Client: The target is large ribosomal subunit protein eL31 from the TACK group: MEERLLVIPLKRAYYYTRWRRVEKAVKLLKEKVAKHMKAKEVKLSTAVNEALWSRGAQKPPRRLEVKAVKDEDGVVWVRLQSEETS

The starting nanobody, numbered sequentially, is: QVQLVESGGGSVQAGGSLRLSCVASGDIRYIFAYGWFRQAPGKEREGVAALDLFERRTYYADSVKGRFTVSLDNAKNTVYLQMNSLKPEDTALYYCAAALPSRGNPLRVSTYKYWGQGTQVTVSA

This is the structural model for those sequences.
């Protein structure tokens, strides 16, 4: 297992129309994590998705502090740095 | 290395309740799921209940839905199985298990890497 603590900027999502911003933020987060970790696939925890959508579709956070863990198959599992496990 | 230690087993009459505990220790940073399994004599080990920590979702075998509840106390790193309305067919050796990140089914034995020693539950008619 390889683990990295990352702060991912997401402000580019605000270049899109309001109702699509969070969808673009999700995509941007996955792309940046995949690049940092050389991931074959990126999966987001429920807590990460909740953080992205927490203020509705129009107001994603401008950055997100995550913990990324790469498994032996090259899949990266993303949690919040602040995430409780239950 | 992850160590799992079960406790709380015992004998009860049908209709009774027990709560099993499983204390996890060691390098638990990467555990994404905990599961409870059981094995009766002459039968294969089967999944009973599981807690997926990544998606924050619980899973239950059909035979125990509505009667059993799995939970986690993060402060104590302890997984619980609350067993209510116990039946004689629930009699088995109960195991706690922990999984590393994977796509595996949370109720399948093959998904889990770390296992406890088991605690006996006996339900008399």
């Amino acid at each position: 297992m390889e683990e990295r603590l990352l702060v991912i900027p997401l402000k580019r999502a605000y270049y899109y129309t309001r109702w699509r911003r969070v969808e673009k933020a999700v995509k941007l987060l996955k792309e940046k994590v995949a690049k940092h970790m050389k991931a074959k696939e990126v999966k987001l925890s429920t807590a990460v998705n909740e953080a992205l959508w927490s203020r509705g579709a129009q107001k994603p956070p401008r950055r997100l502090e995550v913990k990324a863990v790469k498994d032996e198959d090259g899949v990266v599992w993303v949690r919040l740095q602040s995430e409780e496990t239950s | 290395q992850v160590q799992l230690v079960e406790s709380g087993g015992g004998s009860v009459q049908a209709g009774g309740s027990l709560r099993l505990s499983c204390v996890a220790s060691g390098d638990i940073r990467y555990i994404f799921a905990y599961g409870w399994f059981r094995q009766a004599p002459g039968k294969e080990r089967e999944g009973v209940a599981a807690l997926d920590l990544f998606e924050r979702r619980t899973y239950y075998a059909d035979s125990v839905k509505g009667r059993f509840t799995v939970s986690l106390d993060n402060a104590k790193n302890t997984v619980y199985l609350q067993m209510n309305s116990l039946k004689p067919e629930d009699t088995a050796l109960y195991y706690c298990a922990a999984a590393l990140p994977s796509r595996g089914n949370p109720l399948r034995v093959s998904t889990y890497k770390y296992w406890g020693q088991g605690t006996q539950v006996t339900v008399s008619a």

Consultant: All structures and binding changes here are a computational model's predictions, not observations.

Client: Could R56K boost the binder's affinity for the target?

Consultant: R56, in CDR2, forms a salt bridge with the target's E50. Swapping it likely reduces binding. K56 only grazes target A47, although binder N74 gains contact with target S86. Lysine keeps the charge but is shorter, and may engage E50 less well.

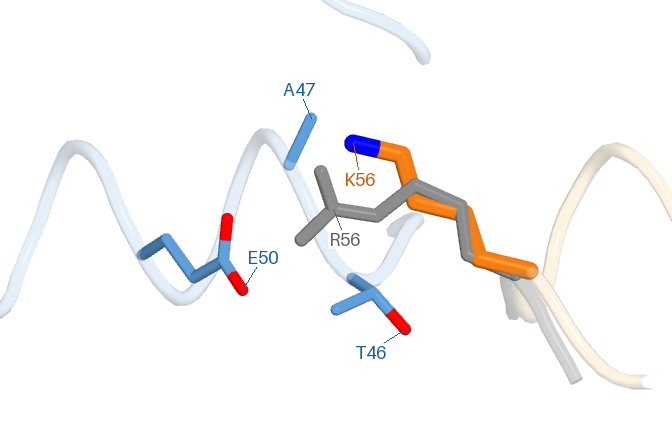
R56K beside target T46, A47 and E50, with the old side chain gray, the new one orange and target residues blue. Here and below, any dashes link polar atoms that lie close in one sampled model; the text goes by what most predictions agree on, which may be fewer bonds.

Client: Can you tell me how binding shifts, if at all, with I28T?

Consultant: I28, in CDR1, has no stable contact with the target. Predicted binding doesn't shift, so the parent, our best design so far, stays. T28 makes no lasting contact either. Binder L53 and N74 lose contacts with target T85 and S86, which suggests those contribute little.

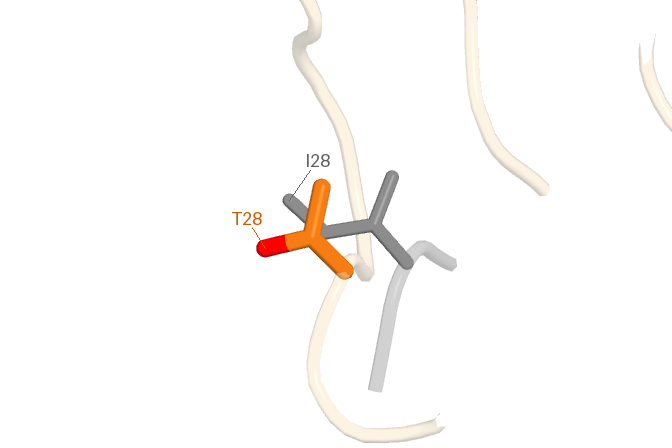
I28T, with no target residue near enough to draw.

Client: Is binding worse or better with R29I/Y30R/F54L?

Consultant: In CDR1, R29 brushes target R79 and Y30 rests against M1, E3 and V69. F54, in CDR2, nestles among target K43, L44, S45, W77, V78 and R79, with a backbone-to-backbone hydrogen bond to T46. Predicted binding is far worse, with no reliable placement on the target. Losing the well-surrounded phenylalanine is a plausible cause, but this variant cannot separate the mutations.

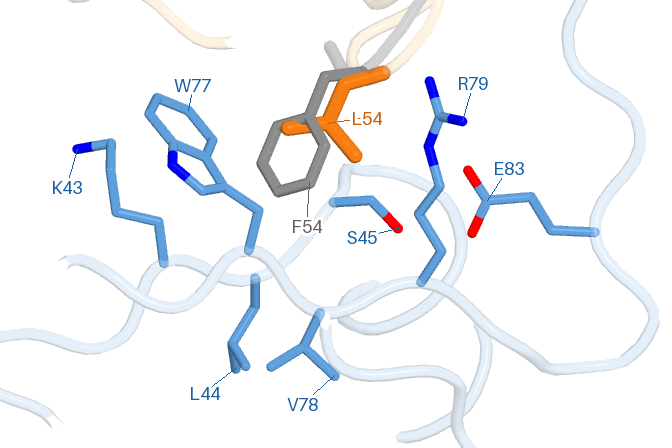
F54L, overlaid on the parent's pose, among target K43, L44, S45, W77, V78, R79 and E83.

Client: I'm tempted to drop I31S/F32P/P101G from the panel. Would I miss a better binder?

Consultant: I31 and F32, in CDR1, lightly touch target R79, while P101, in CDR3, lies against M1 and W77. Drop it; predicted binding declines sharply, and no convincing complex emerges. Adding proline to one loop and removing it from another could reshape both, though no single mutation can be blamed.

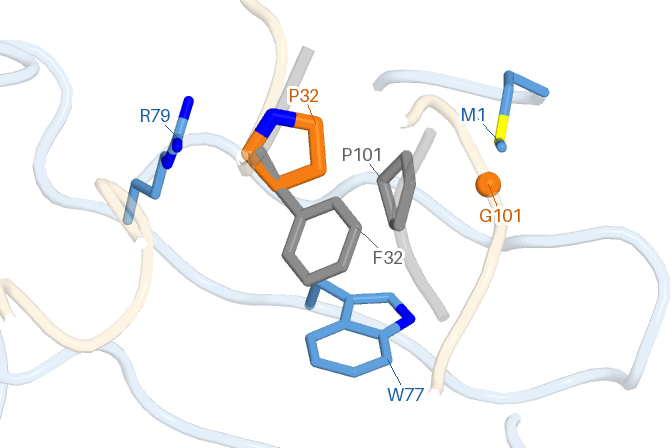
P101G and F32P, overlaid on the parent's pose, near target M1, W77 and R79.

Client: What's the verdict on R103V?

Consultant: R103, in CDR3, pairs with target E41, but also sits near the like-charged K43. The prediction is unfavourable, with weaker binding. V103 packs against target W77, and binder L53 and N74 lose some contact with T85 and S86. The salt bridge is apparently worth more than the new packing and any relief from repulsion.

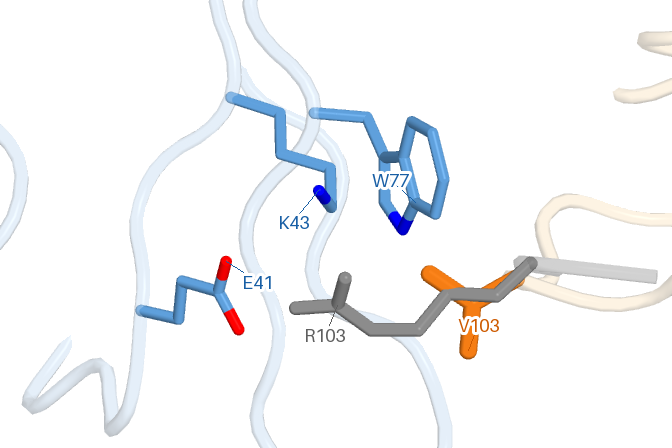
R103V beside target E41, K43 and W77.

Client: Could S102T strengthen binding?

Consultant: S102, in CDR3, just skims target W77. Binding likely stays level, so the parent stands. T102 skims W77 too, so its extra methyl seems to add little. Binder L53 and N74 again lose contacts with target T85 and S86 at no evident cost.

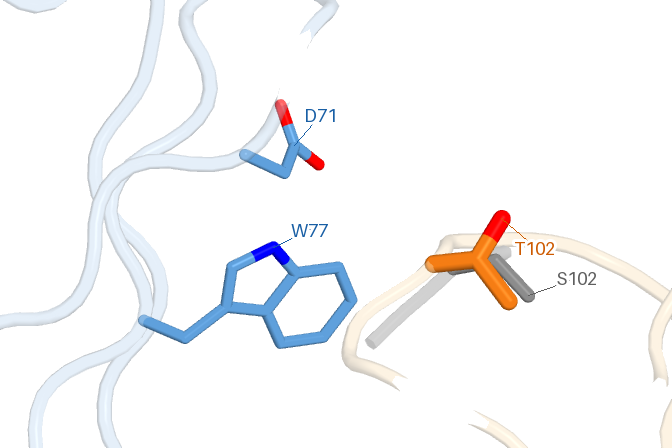
S102T near target D71 and W77.

Client: How does binding shift, if at all, with Y30S?

Consultant: Y30 lies against target M1, E3 and V69. Predicted binding shifts upward, and this variant becomes the parent. S30 merely grazes target R79, and binder L53 and N74 lose some contact with T85 and S86, but binder R29 gains a backbone hydrogen bond to R79. Removing the bulky ring may let CDR1 settle more favourably.

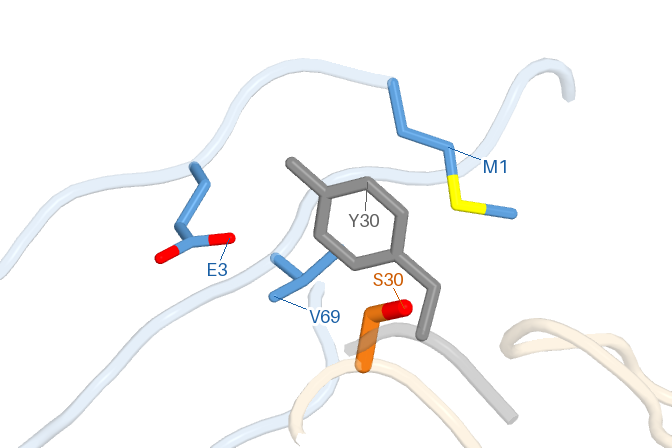
Y30S near target M1, E3 and V69.

Client: Is binding worse or better with P101L?

Consultant: P101 sits against target M1 and W77. Far worse, by the prediction, with no dependable binding pose. Leucine is also nonpolar, so that property alone seems insufficient. Proline's compact ring may both fit this spot and hold CDR3 in shape.

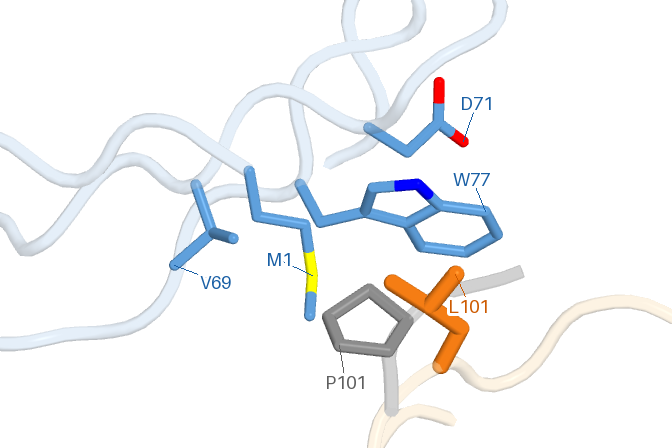
P101L near target M1, V69, D71 and W77.

Client: Would dropping F32W mean missing a better binder?

Consultant: In the current parent, F32 packs against target W77 and R79. You can drop it; binding is expected to decline. W32 keeps both contacts and adds V69, so the contacts don't explain the loss. The larger ring may simply fit less comfortably.

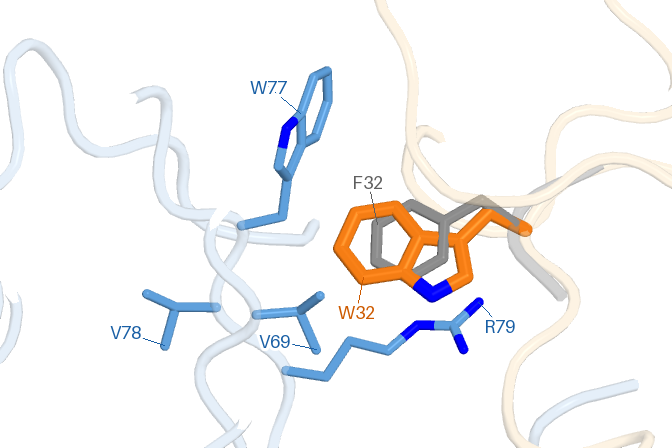
F32W beside target V69, W77, V78 and R79.

Client: What's the verdict on F54M/S102I/R103F?

Consultant: F54 occupies the patch between target K43 and R79, S102 brushes D71 and W77, and R103 pairs with E41. The prediction is strongly unfavourable, and the binder finds no credible position. It gives up an aromatic ring in that patch and a salt bridge together, and either could matter.

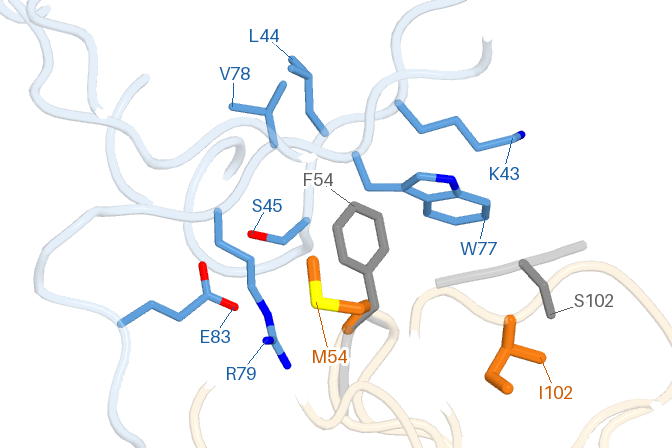
F54M and S102I, overlaid on the parent's pose, with target K43, L44, S45, W77, V78, R79 and E83.

Client: Could F54L alone boost affinity?

Consultant: F54 packs against target K43 to S45 and W77 to R79, while its backbone bonds to T46. Binding likely falls steeply, and no trustworthy pose remains. This time the effect belongs to position 54. Leucine's smaller, branched side chain probably cannot replace the broad, flat ring, and the backbone bond may depend on that fit.

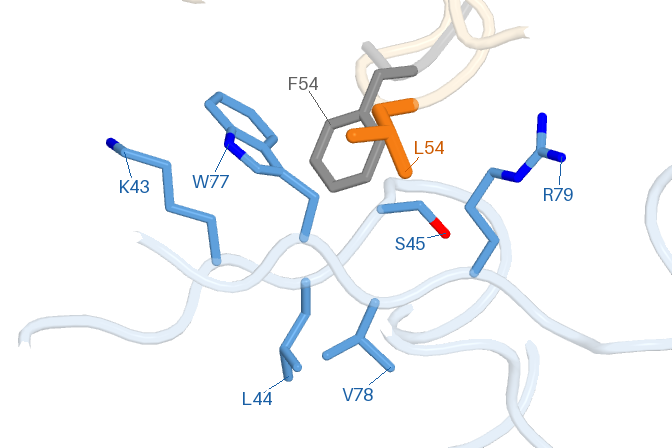
F54L among target K43, L44, S45, W77, V78 and R79.

Client: Which way does binding shift, if at all, with F32W/F54I/S102P?

Consultant: F32 rests on target W77 and R79, F54 fills the neighbouring patch, and S102 grazes D71 and W77. Predicted binding shifts far downward, with no reliable complex. That fits the setbacks from F32W alone and from an aliphatic residue at 54, but the share due to S102P is unknown.

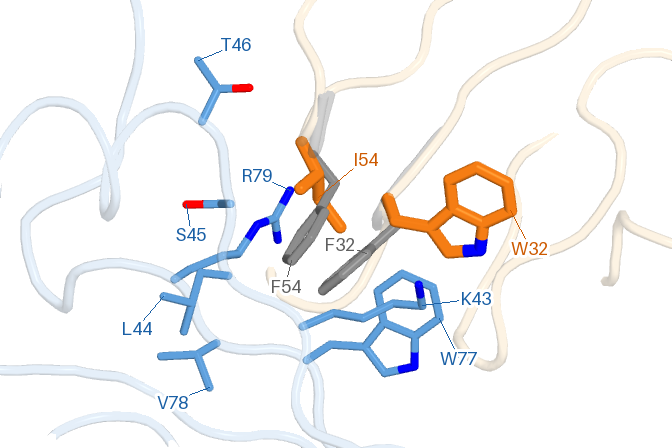
F54I and F32W, overlaid on the parent's pose, with target K43 to T46 and W77 to R79.

Client: Is binding worse or better with F32P/L100I/R103K?

Consultant: F32 contacts target W77 and R79, L100 in CDR3 leans on M1, and R103 pairs with E41. Far worse, the model predicts, and it cannot place the binder with confidence. F32P looks the most drastic, removing an aromatic ring and constraining the backbone, but the conservative swaps could contribute too.

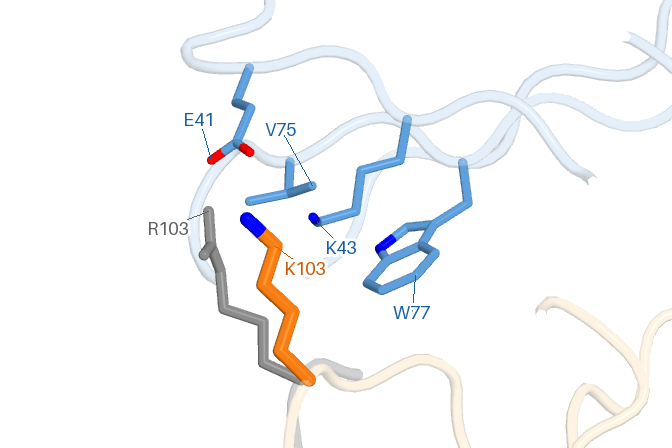
R103K, overlaid on the parent's pose, near target E41, K43, V75 and W77.

Client: I'm tempted to skip R56K on the current parent. Would I miss a better binder?

Consultant: Here R56 packs against target T46 as well as pairing with E50. Skip it; predicted binding declines again. K56 retains both interactions, so lost contacts cannot explain this. Arginine's broad guanidinium group may hold a carboxylate better than lysine's amine, which would fit both parents.

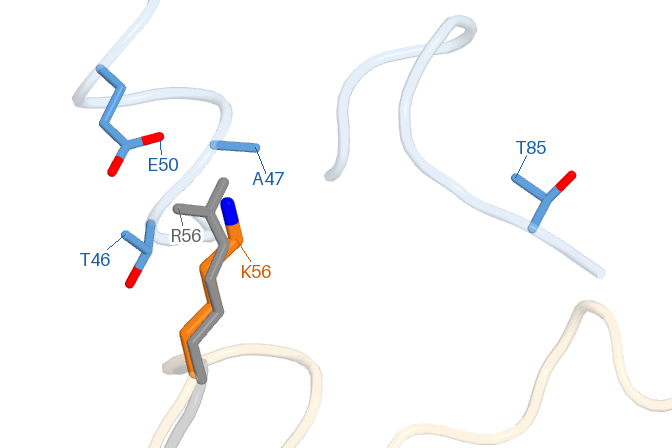
R56K near target T46, A47, E50 and T85.

Client: What's the verdict on P101R?

Consultant: P101 is tucked against target M1 and W77. The prediction is very unfavourable, with no convincing pose. A long, charged side chain fares as poorly as leucine, supporting the idea that proline's small size or rigidity matters here.

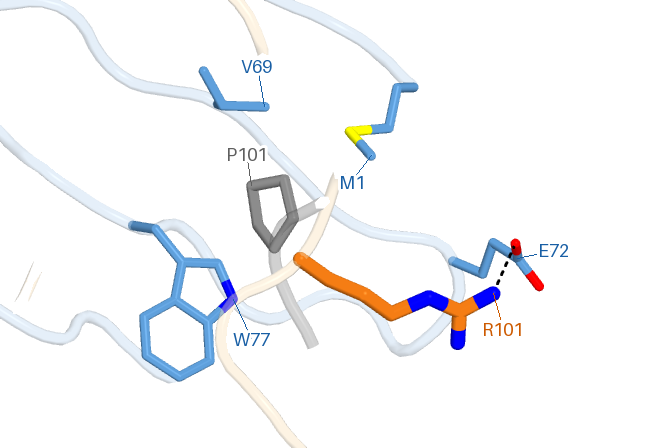
P101R near target M1, V69, E72 and W77.

Client: Could L53Y/L100I/R103Y boost affinity?

Consultant: L53, in CDR2, lightly touches target R79 and E83, L100 contacts M1, and R103 pairs with E41. Binding likely drops greatly, leaving no dependable placement. Tyrosine cannot form the salt bridge, but the added bulk at 53 or the altered branching at 100 may also hurt.

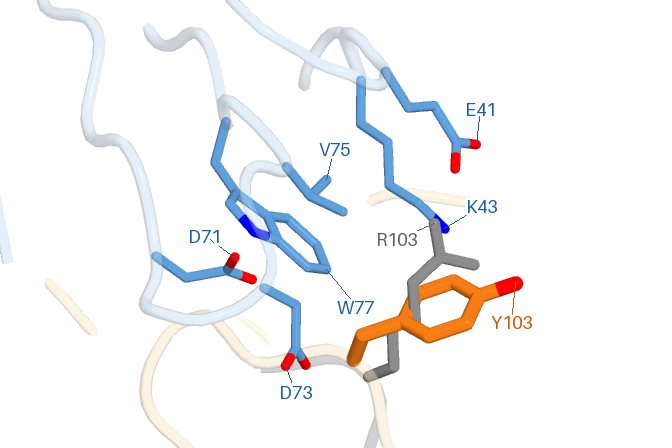
R103Y, overlaid on the parent's pose, near target E41, K43, D71, D73, V75 and W77.

Client: How does binding shift, if at all, with S30N/F32Y/R57K?

Consultant: S30 grazes target R79, F32 packs against W77 and R79, and R57, in CDR2, has no stable contact. Predicted binding shifts upward, making this the new parent. N30 packs against target M1 and hydrogen-bonds to E3 and K67, Y32 keeps the ring's contacts, and K57 stays unengaged. Binder R29 and I31 lose backbone bonds to R79. Asparagine's amide can both donate and accept hydrogen bonds, which suits an acidic and a basic partner, but no mutation here is isolated for credit.

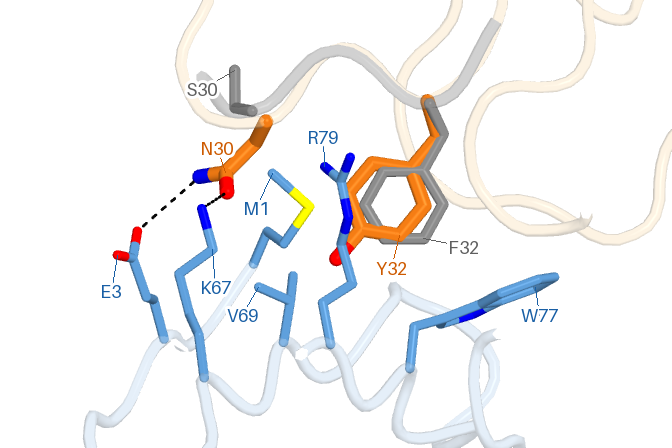
F32Y and S30N with target M1, E3, K67, V69, W77 and R79.

Client: Which design is best overall?

Consultant: That last variant, which carries Y30N/F32Y/R57K relative to the start: QVQLVESGGGSVQAGGSLRLSCVASGDIRNIYAYGWFRQAPGKEREGVAALDLFERKTYYADSVKGRFTVSLDNAKNTVYLQMNSLKPEDTALYYCAAALPSRGNPLRVSTYKYWGQGTQVTVSA

It is predicted to bind far better than the starting nanobody, with moderate confidence in the modelled interface.

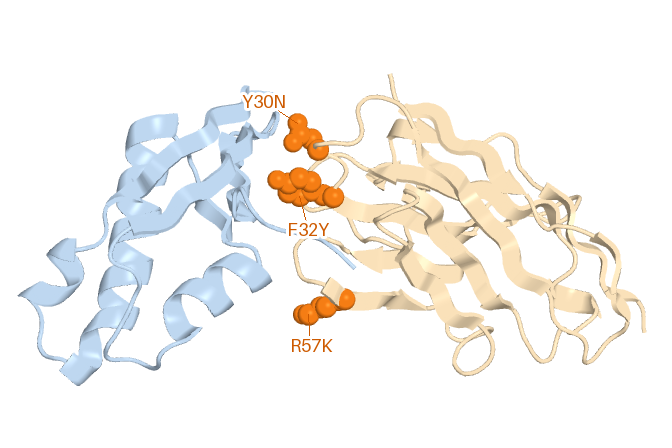
The final complex, with the target pale blue, the binder pale orange and side chains that differ from the start as orange spheres.

Client: What does this target want from a binder?

Consultant: The predictions favour phenylalanine at binder position 54, against the target's K43 to S45 and W77 to R79, with the backbone at 54 and 55 bonding to T46. They favour proline at 101, against M1 and W77, and arginines at 56 and 103 for the target's E50 and E41.

In CDR1, they favour a small polar residue at 30, with asparagine reaching target E3 and K67 in the best design, and phenylalanine or tyrosine at 32, against W77 and R79. Threonine is tolerated at 28 and 102, and contacts with target T85 and S86 seem less important.

They argue against aliphatic replacements at 54, larger residues at 101, tryptophan at 32, lysine at 56 and giving up the salt bridge at 103. Extra contacts alone do not ensure better predicted binding.